The target was a plasmid replication protein RepL domain-containing protein from Methylophaga, possibly a single domain of it.

Target sequence: MSKNDYFSDNHWDRLLDIVISTGQVDDLSTTALDVLNRISDNGDPTTYVSLVQLHELKQKTGKKYSSVFRAISELVQAEIIIHRYDIDASVYMLHPRLIHTLTRMVS

The binder was a 116-residue nanobody, numbered here sequentially along its chain.

Starting sequence: EVKLVESGGGLVQPGGSLRLSCAASGSISDLKYIGWYRQTPGKQRDLVADIDDDGDTDYGDSVKGRFTISRDNTKNTVYLQMNSLKPEDTAVYYCYGILRSFRQYWGQGTQVTVSS

In silico complex, binder last:
């Protein structure tokens, strides 16, 4: 990420800064922060959608499935992401309450 | 909606055993994970054990070999057999469940105290 990333089209790249600035870091496990980073890596900047398999998250974090699953549930419960299992188990979206902040950071 | 109720906590001497039960109001097979966390004052909740919908188990490092999680889908109940208890195991034990949607359900907690 360069100094010009301030104008990046990929809103997910900014997500960790928002989580930090809102103080949610202290309430999330280190696994949840790592999982959030991996979900954001797969994020589509124009749709606020991320496609990532649970297996990929396990592999990338080096954690047990139960730890990864609970980490995702921390993020969902904190209203950072929403899980669209009604579409497919791999589909996550950025929570609407954060989109306003991300839109301001990009524009 | 799932409601979880713990039972079986209490006071026990070091080296003793306890068996915790968690009864669910919905089918426990609808939960991707069901199990137990524990919390001591001033600390975050720590994983004790959980069991997934395929029967695969996972344990926290400090309880491996001493604690055994099991489930009985016909009784809609999960059990935690705690053997060789140590004072360090003193905590409030919470039953928890997580749906495939990642929604969490937590019990009210049951106190386990390991003391002479």
């Amino acid at each position: 990420m360069s100094k010009n990333d301030y104008f990046s089209d990929n809103h997910w790249d900014r997500l960790l800064d928002i989580v930090i600035s809102t103080g949610q870091v202290d309430d999330l496990s280190t696994t949840a922060l790592d999982v959030l980073n991996r979900i954001s890596d797969n994020g589509d900047p124009t749709t606020y959608v991320s496609l990532v398999q649970l297996h990929e998250l396990k592999q990338k974090t080096g954690k047990k499935y139960s730890s990864v699953f609970r980490a995702i549930s921390e993020l969902v419960q904190a209203e950072i992401i929403i899980h669209r299992y009604d579409i497919d188990a791999s589909v996550y979206m950025l929570h609407p309450r954060l989109i306003h902040t991300l839109t301001r950071m990009v524009s | 909606e799932v409601k979880l109720v713990e039972s079986g906590g209490g006071l026990v001497q070091p080296g003793g055993s306890l068996r915790l039960s968690c009864a669910a109001s919905g089918s426990i097979s609808d939960l991707k994970y069901i199990g137990w966390y524990r919390q001591t004052p001033g600390k975050q909740r720590d994983l004790v054990a959980d069991i997934d919908d395929d029967g695969d188990t996972d344990y926290g490092d400090s309880v491996k070999g001493r604690f055994t999680i099991s489930r009985d889908n016909t009784k809609n109940t999960v059990y935690l057999q705690m053997n060789s208890l140590k004072p360090e195991d003193t905590a409030v034990y919470y039953c928890y469940g997580i749906l495939r949607s990642f929604r969490q359900y937590w019990g009210q907690g049951t106190q386990v105290t390991v003391s002479s």

The site on the target was largely helical, spanning Y65 to Q77, with K64, H83, Y85, L54 and the V25 to S29 stretch nearby. Every structure and outcome below was computed, and none was checked by experiment.

## Trial 1: CDR2 and CDR3

The first replacements were D50->Q/S101->V/Q104->W. The starting nanobody had no reliable pose, so the old residues had no assignable contacts. I'd call this set a loser for predicted binding. The variant could not be placed reliably either, leaving the decline unexplained.

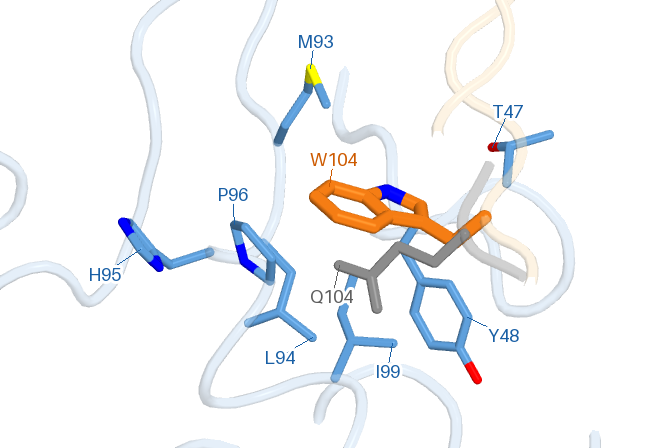
Q104->W near target Y48, H95 and P96, with the old binder laid onto the new pose (old side chain gray, new orange, target residues blue). In every panel, a dashed line is a polar contact in that particular model; the text goes by what most predictions agree on, which may be fewer bonds.

## Trial 2: CDR3

L99->G/R100->Y/Q104->M changed three residues with no known partners. The computed effect on binding was unfavorable. No dependable pose emerged, and no single replacement could be blamed.

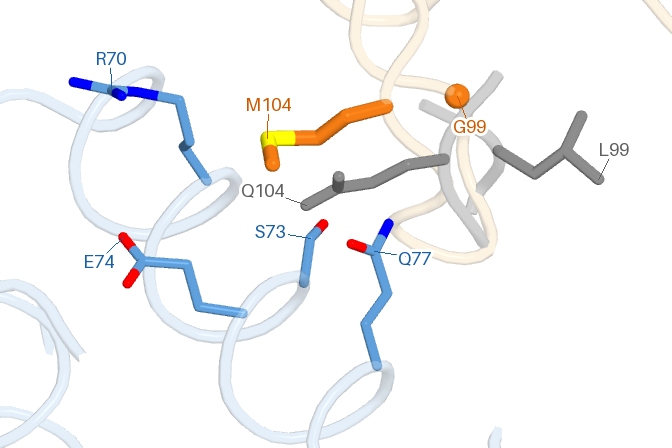
Q104->M and L99->G with target R70, S73, E74 and Q77.

## Trial 3: Position 104

Q104->K exchanged a neutral amide, still without known contacts, for a positive charge. Predicted binding strength seemed level with the start. The pose stayed uncertain, and the starting sequence was retained.

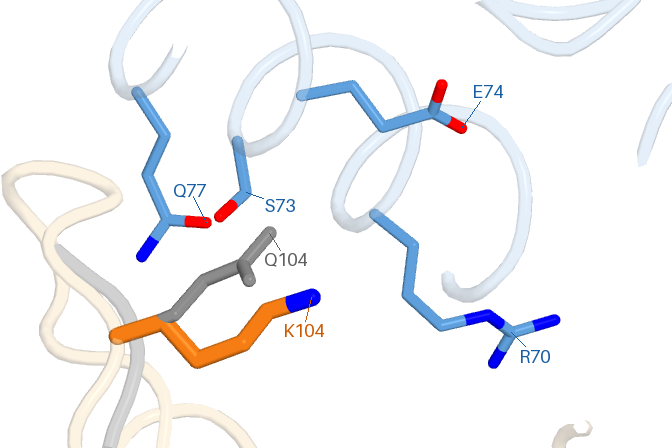
Q104->K with target R70, S73, E74 and Q77.

## Trial 4: CDR1 and CDR3

Y33->L/I98->G removed a ring and a branched side chain, neither with an established partner. I'd count this pair as a loss for modelled binding. Without a trustworthy pose, there were no contacts to explain it.

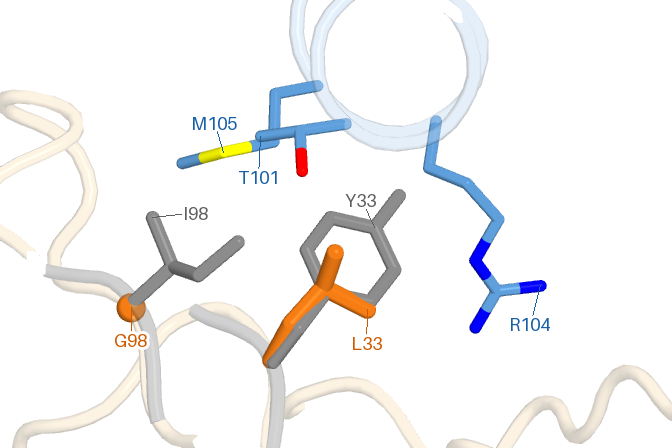
Y33->L and I98->G with target T101, R104 and M105, the old binder laid onto the new pose.

## Trial 5: Positions 100 and 104

R100->P/Q104->D replaced two CDR3 residues that had no assignable contacts. The predicted effect on binding was favorable, and this became the best design so far.

A credible pose appeared. Binder D104 hydrogen-bonded to target S73 and Q77, while P100 grazed target F69 and Y85. A carboxylate accepts hydrogen bonds well, and proline may have stiffened the loop, but their contributions could not be separated.

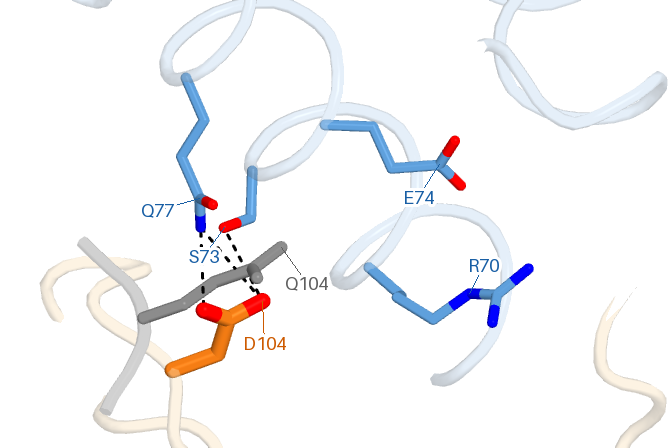
Q104->D with target R70, S73, E74 and Q77.

## Trial 6: Position 55

G55->D altered a CDR2 glycine that had no consistent contact with the target. Modelled binding seemed weaker than for the best design so far, and the pose became uncertain. Contacts offered no explanation, though glycine allows backbone shapes that the loop may have needed.

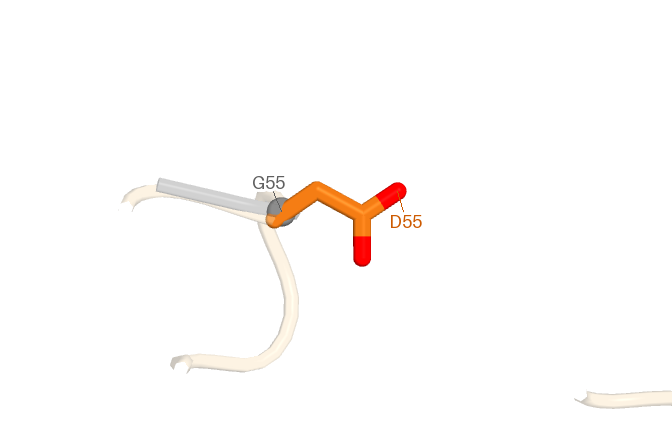
G55->D laid onto the earlier pose, with no target residue close enough to draw.

## Trial 7: Position 98

I98->V shortened by one carbon a CDR3 side chain that rested against target F69. I'd call it a heavy loser for predicted binding. The variant had no dependable pose, suggesting that isoleucine's full length was needed against the aromatic ring.

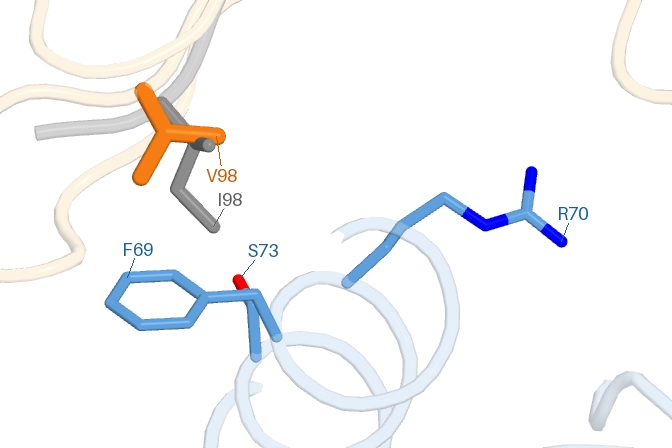
I98->V laid onto the earlier pose, with target F69, R70 and S73.

## Trial 8: Positions 50 and 101

In D50->T/S101->D, the old CDR2 aspartate had hydrogen-bonded to target S66, and the CDR3 serine had brushed target Y85. The computed effect on binding was unfavorable, and the pose was no longer reliable. Losing the bond to S66 or placing a charge beside Y85 could each have contributed.

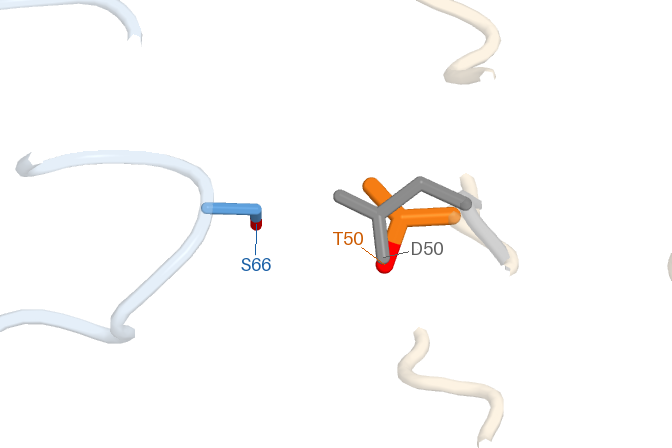
D50->T laid onto the earlier pose, with target S66.

## Trial 9: Position 33

Y33->V removed a CDR1 ring that lay against target Y65, S66 and F69. Predicted binding seemed about level with the best design so far, so Y33 stayed.

Valine still met S66 and F69, but the pose shifted. Binder Y37, L47 and D50 gained a hydrogen bond, packing and a salt bridge, respectively, with target R70. Binder D58 and Y59 lost their bonds to target K64, and Q44 stopped packing against target S29. These gains and losses plausibly cancelled.

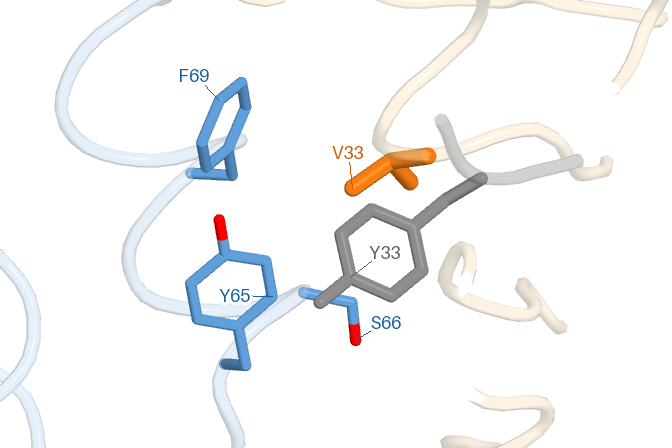
Y33->V with target Y65, S66 and F69.

## Trial 10: Positions 52, 101 and 103

Next came D52->S/S101->N/R103->E. Binder S101 had only skimmed target Y85, while D52 in CDR2 and R103 in CDR3 had no steady partners. I'd call the set a winner for predicted binding, and all three replacements were carried forward.

N101 packed against Y85, S52 and E103 made no lasting contact, and binder Q44 lost its packing with target S29. Asparagine's longer reach may have helped, but so might the altered charges.

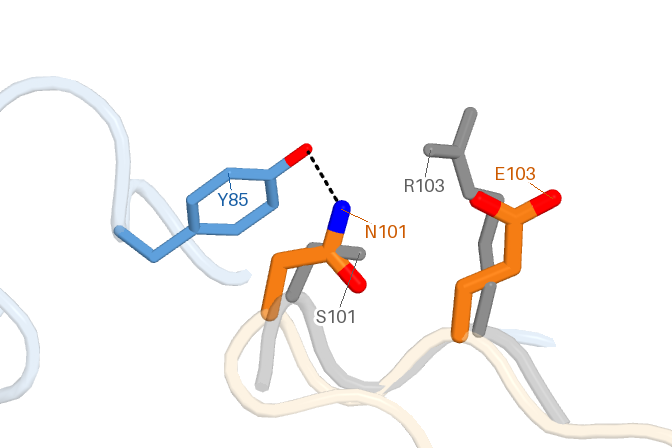
S101->N and R103->E with target Y85.

## Trial 11: Position 50

D50->S changed only the aspartate that hydrogen-bonded to target S66. The predicted effect on binding was strongly unfavorable, and no reliable pose remained. Serine can form hydrogen bonds too, so aspartate's reach or charge probably mattered, consistent with the earlier threonine variant.

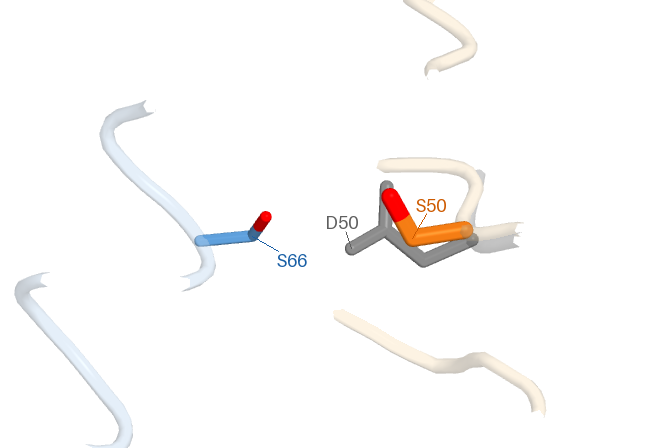
D50->S laid onto the earlier pose, with target S66.

## Trial 12: Positions 32, 33 and 96

K32->L/Y33->F/Y96->A changed three packing residues. In CDR1, K32 touched target F69, and Y33 touched Y65, S66 and F69. In CDR3, Y96 lay against target R70. Modelled binding seemed far weaker than for the best design so far, and the pose became unreliable.

Since position 33 had tolerated valine, losing the lysine or the ring at 96 seemed the likelier cause, although neither was isolated.

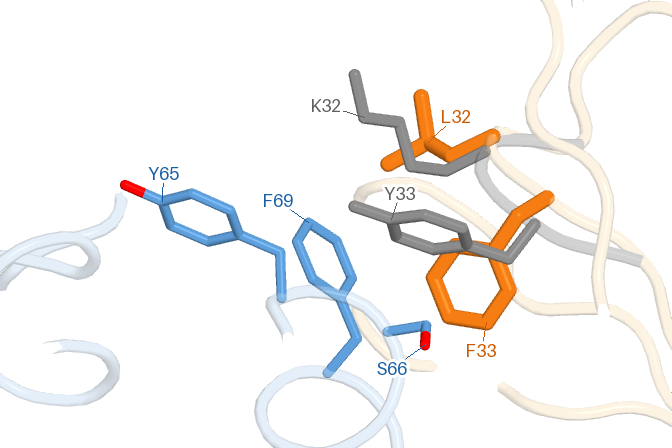
Y33->F and K32->L laid onto the earlier pose, with target Y65, S66 and F69.

## Trial 13: Positions 98, 99 and 102

I98->F/L99->K/F102->A reworked CDR3 around target F69, which I98 pressed against and L99 grazed. Binder F102 packed against target F69, I72 and H83, and its backbone hydrogen-bonded to S73. I'd rate this set a major loss for predicted binding.

The variant could not be placed with confidence. Alanine probably left a hydrophobic gap, though crowding at 98 or the charge at 99 could also have hurt.

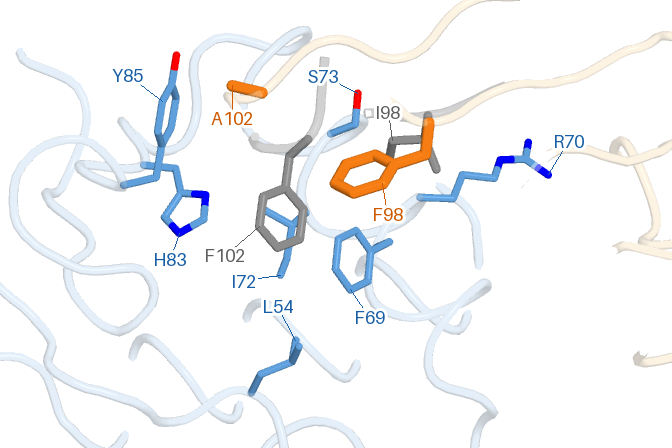
F102->A and I98->F laid onto the earlier pose, with target residues including F69, I72, S73 and H83.

## Trial 14: Position 104

D104->T replaced the carboxylate that hydrogen-bonded to target S73 and Q77. Its computed effect on binding was unfavorable.

Threonine kept those bonds and packed against Q77. Elsewhere, binder L47 and D50 engaged target R70, and D58 took over from D50 at target S66. Binder Y33 lost target Y65, and Q44 lost its bond to the target's L28 backbone. Hydrogen bonding alone was apparently insufficient, so aspartate's charge may have helped hold the original arrangement.

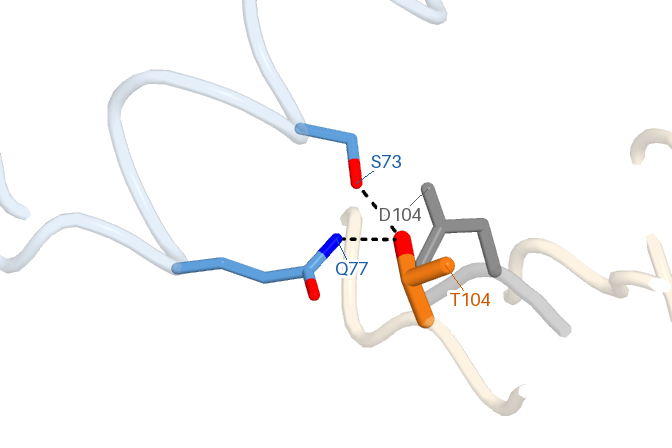
D104->T with target S73 and Q77.

## Trial 15: Position 99

L99->Y put an aromatic ring on a CDR3 position that had only lightly touched target F69. Predicted binding seemed stronger than for the best design so far, and Y99 was kept. The tyrosine also merely grazed F69, so contacts did not explain the gain.

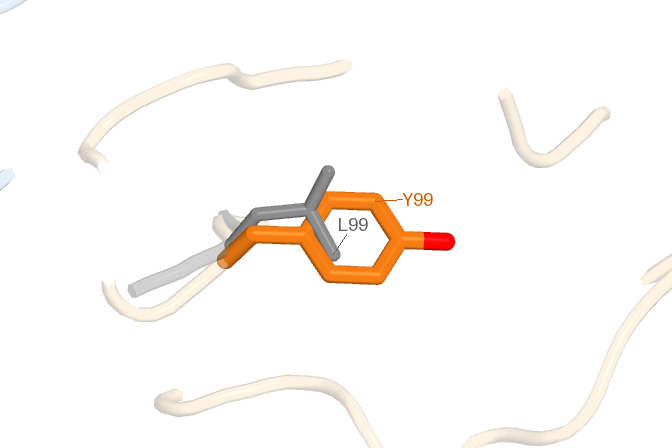
L99->Y, with no target residue close enough to draw.

## Trial 16: Position 96

Y96->W enlarged the CDR3 ring lying against target R70. I'd call it a winner for modelled binding, and it was carried forward.

W96 still packed against R70. Binder F102 gained contact with target L54, while binder R45 lost a backbone hydrogen bond to R70. The broad, electron-rich indole probably suited the positively charged arginine better.

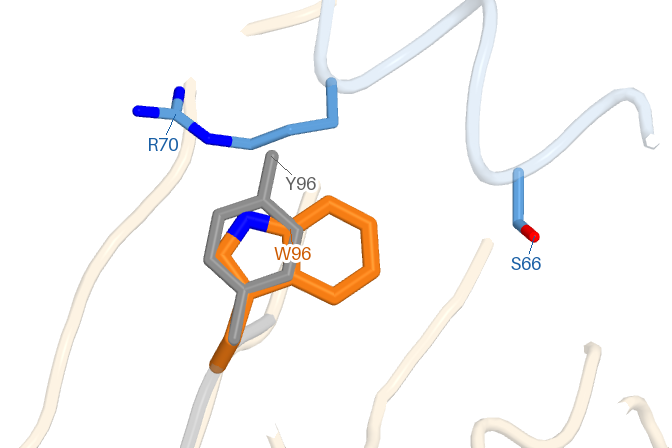
Y96->W with target S66 and R70.

## Trial 17: Position 104

D104->M replaced an aspartate that by now formed a salt bridge with target R70, alongside its hydrogen bonds to S73 and Q77. The predicted effect on binding was strongly unfavorable.

Methionine only packed against R70 and S73. Binder L47 and I98 gained packing with R70, and F102 regained its backbone bond to S73. However, F102 lost target L54 and Y85, and Q44 lost its bond to the L28 backbone. Nonpolar contact apparently could not substitute for charge and hydrogen bonding, which fitted threonine's smaller decline.

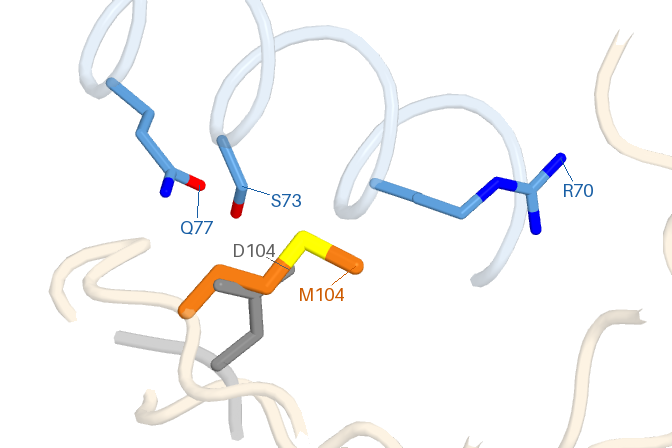
D104->M with target R70, S73 and Q77.

## What the target wants

The best design overall came from trial 16 and carried D52->S/Y96->W/L99->Y/R100->P/S101->N/R103->E/Q104->D. Its predicted binding was far better than the start's, and its modelled interface was moderately confident.

Final sequence: EVKLVESGGGLVQPGGSLRLSCAASGSISDLKYIGWYRQTPGKQRDLVADISDDGDTDYGDSVKGRFTISRDNTKNTVYLQMNSLKPEDTAVYYCWGIYPNFEDYWGQGTQVTVSS

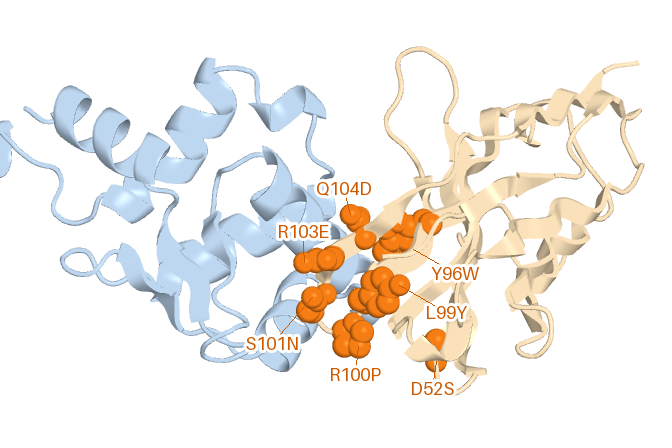
The final complex, with the target pale blue, the binder pale orange and side chains that differ from the start as orange spheres.

The predictions favored a snug, largely hydrophobic cover for target F69, supplied by binder K32, Y33, I98 and F102. F102 also reached target L54, I72, H83 and Y85, with N101 packing against Y85. For target R70, they favored a large aromatic side chain at binder position 96 and an aspartate at 104, which also bonded to S73 and Q77. Framework W106 packed against R70 too.

Binder D50 was the preferred partner for target S66. Binder D58 met target K64, and framework Q44 bonded to the target backbone at D26, L28 and S29, although neither binder position was varied. Tyrosine at 99 was favored despite little contact, while P100, N101, S52 and E103 were supported only in combination.

The predictions argued against shortening I98, removing the carboxylate at 50 or 104, and putting aspartate in place of G55. Sets that cut position 96 or 102 down to alanine also fared very poorly, whereas position 33 accepted valine at the price of a shifted pose.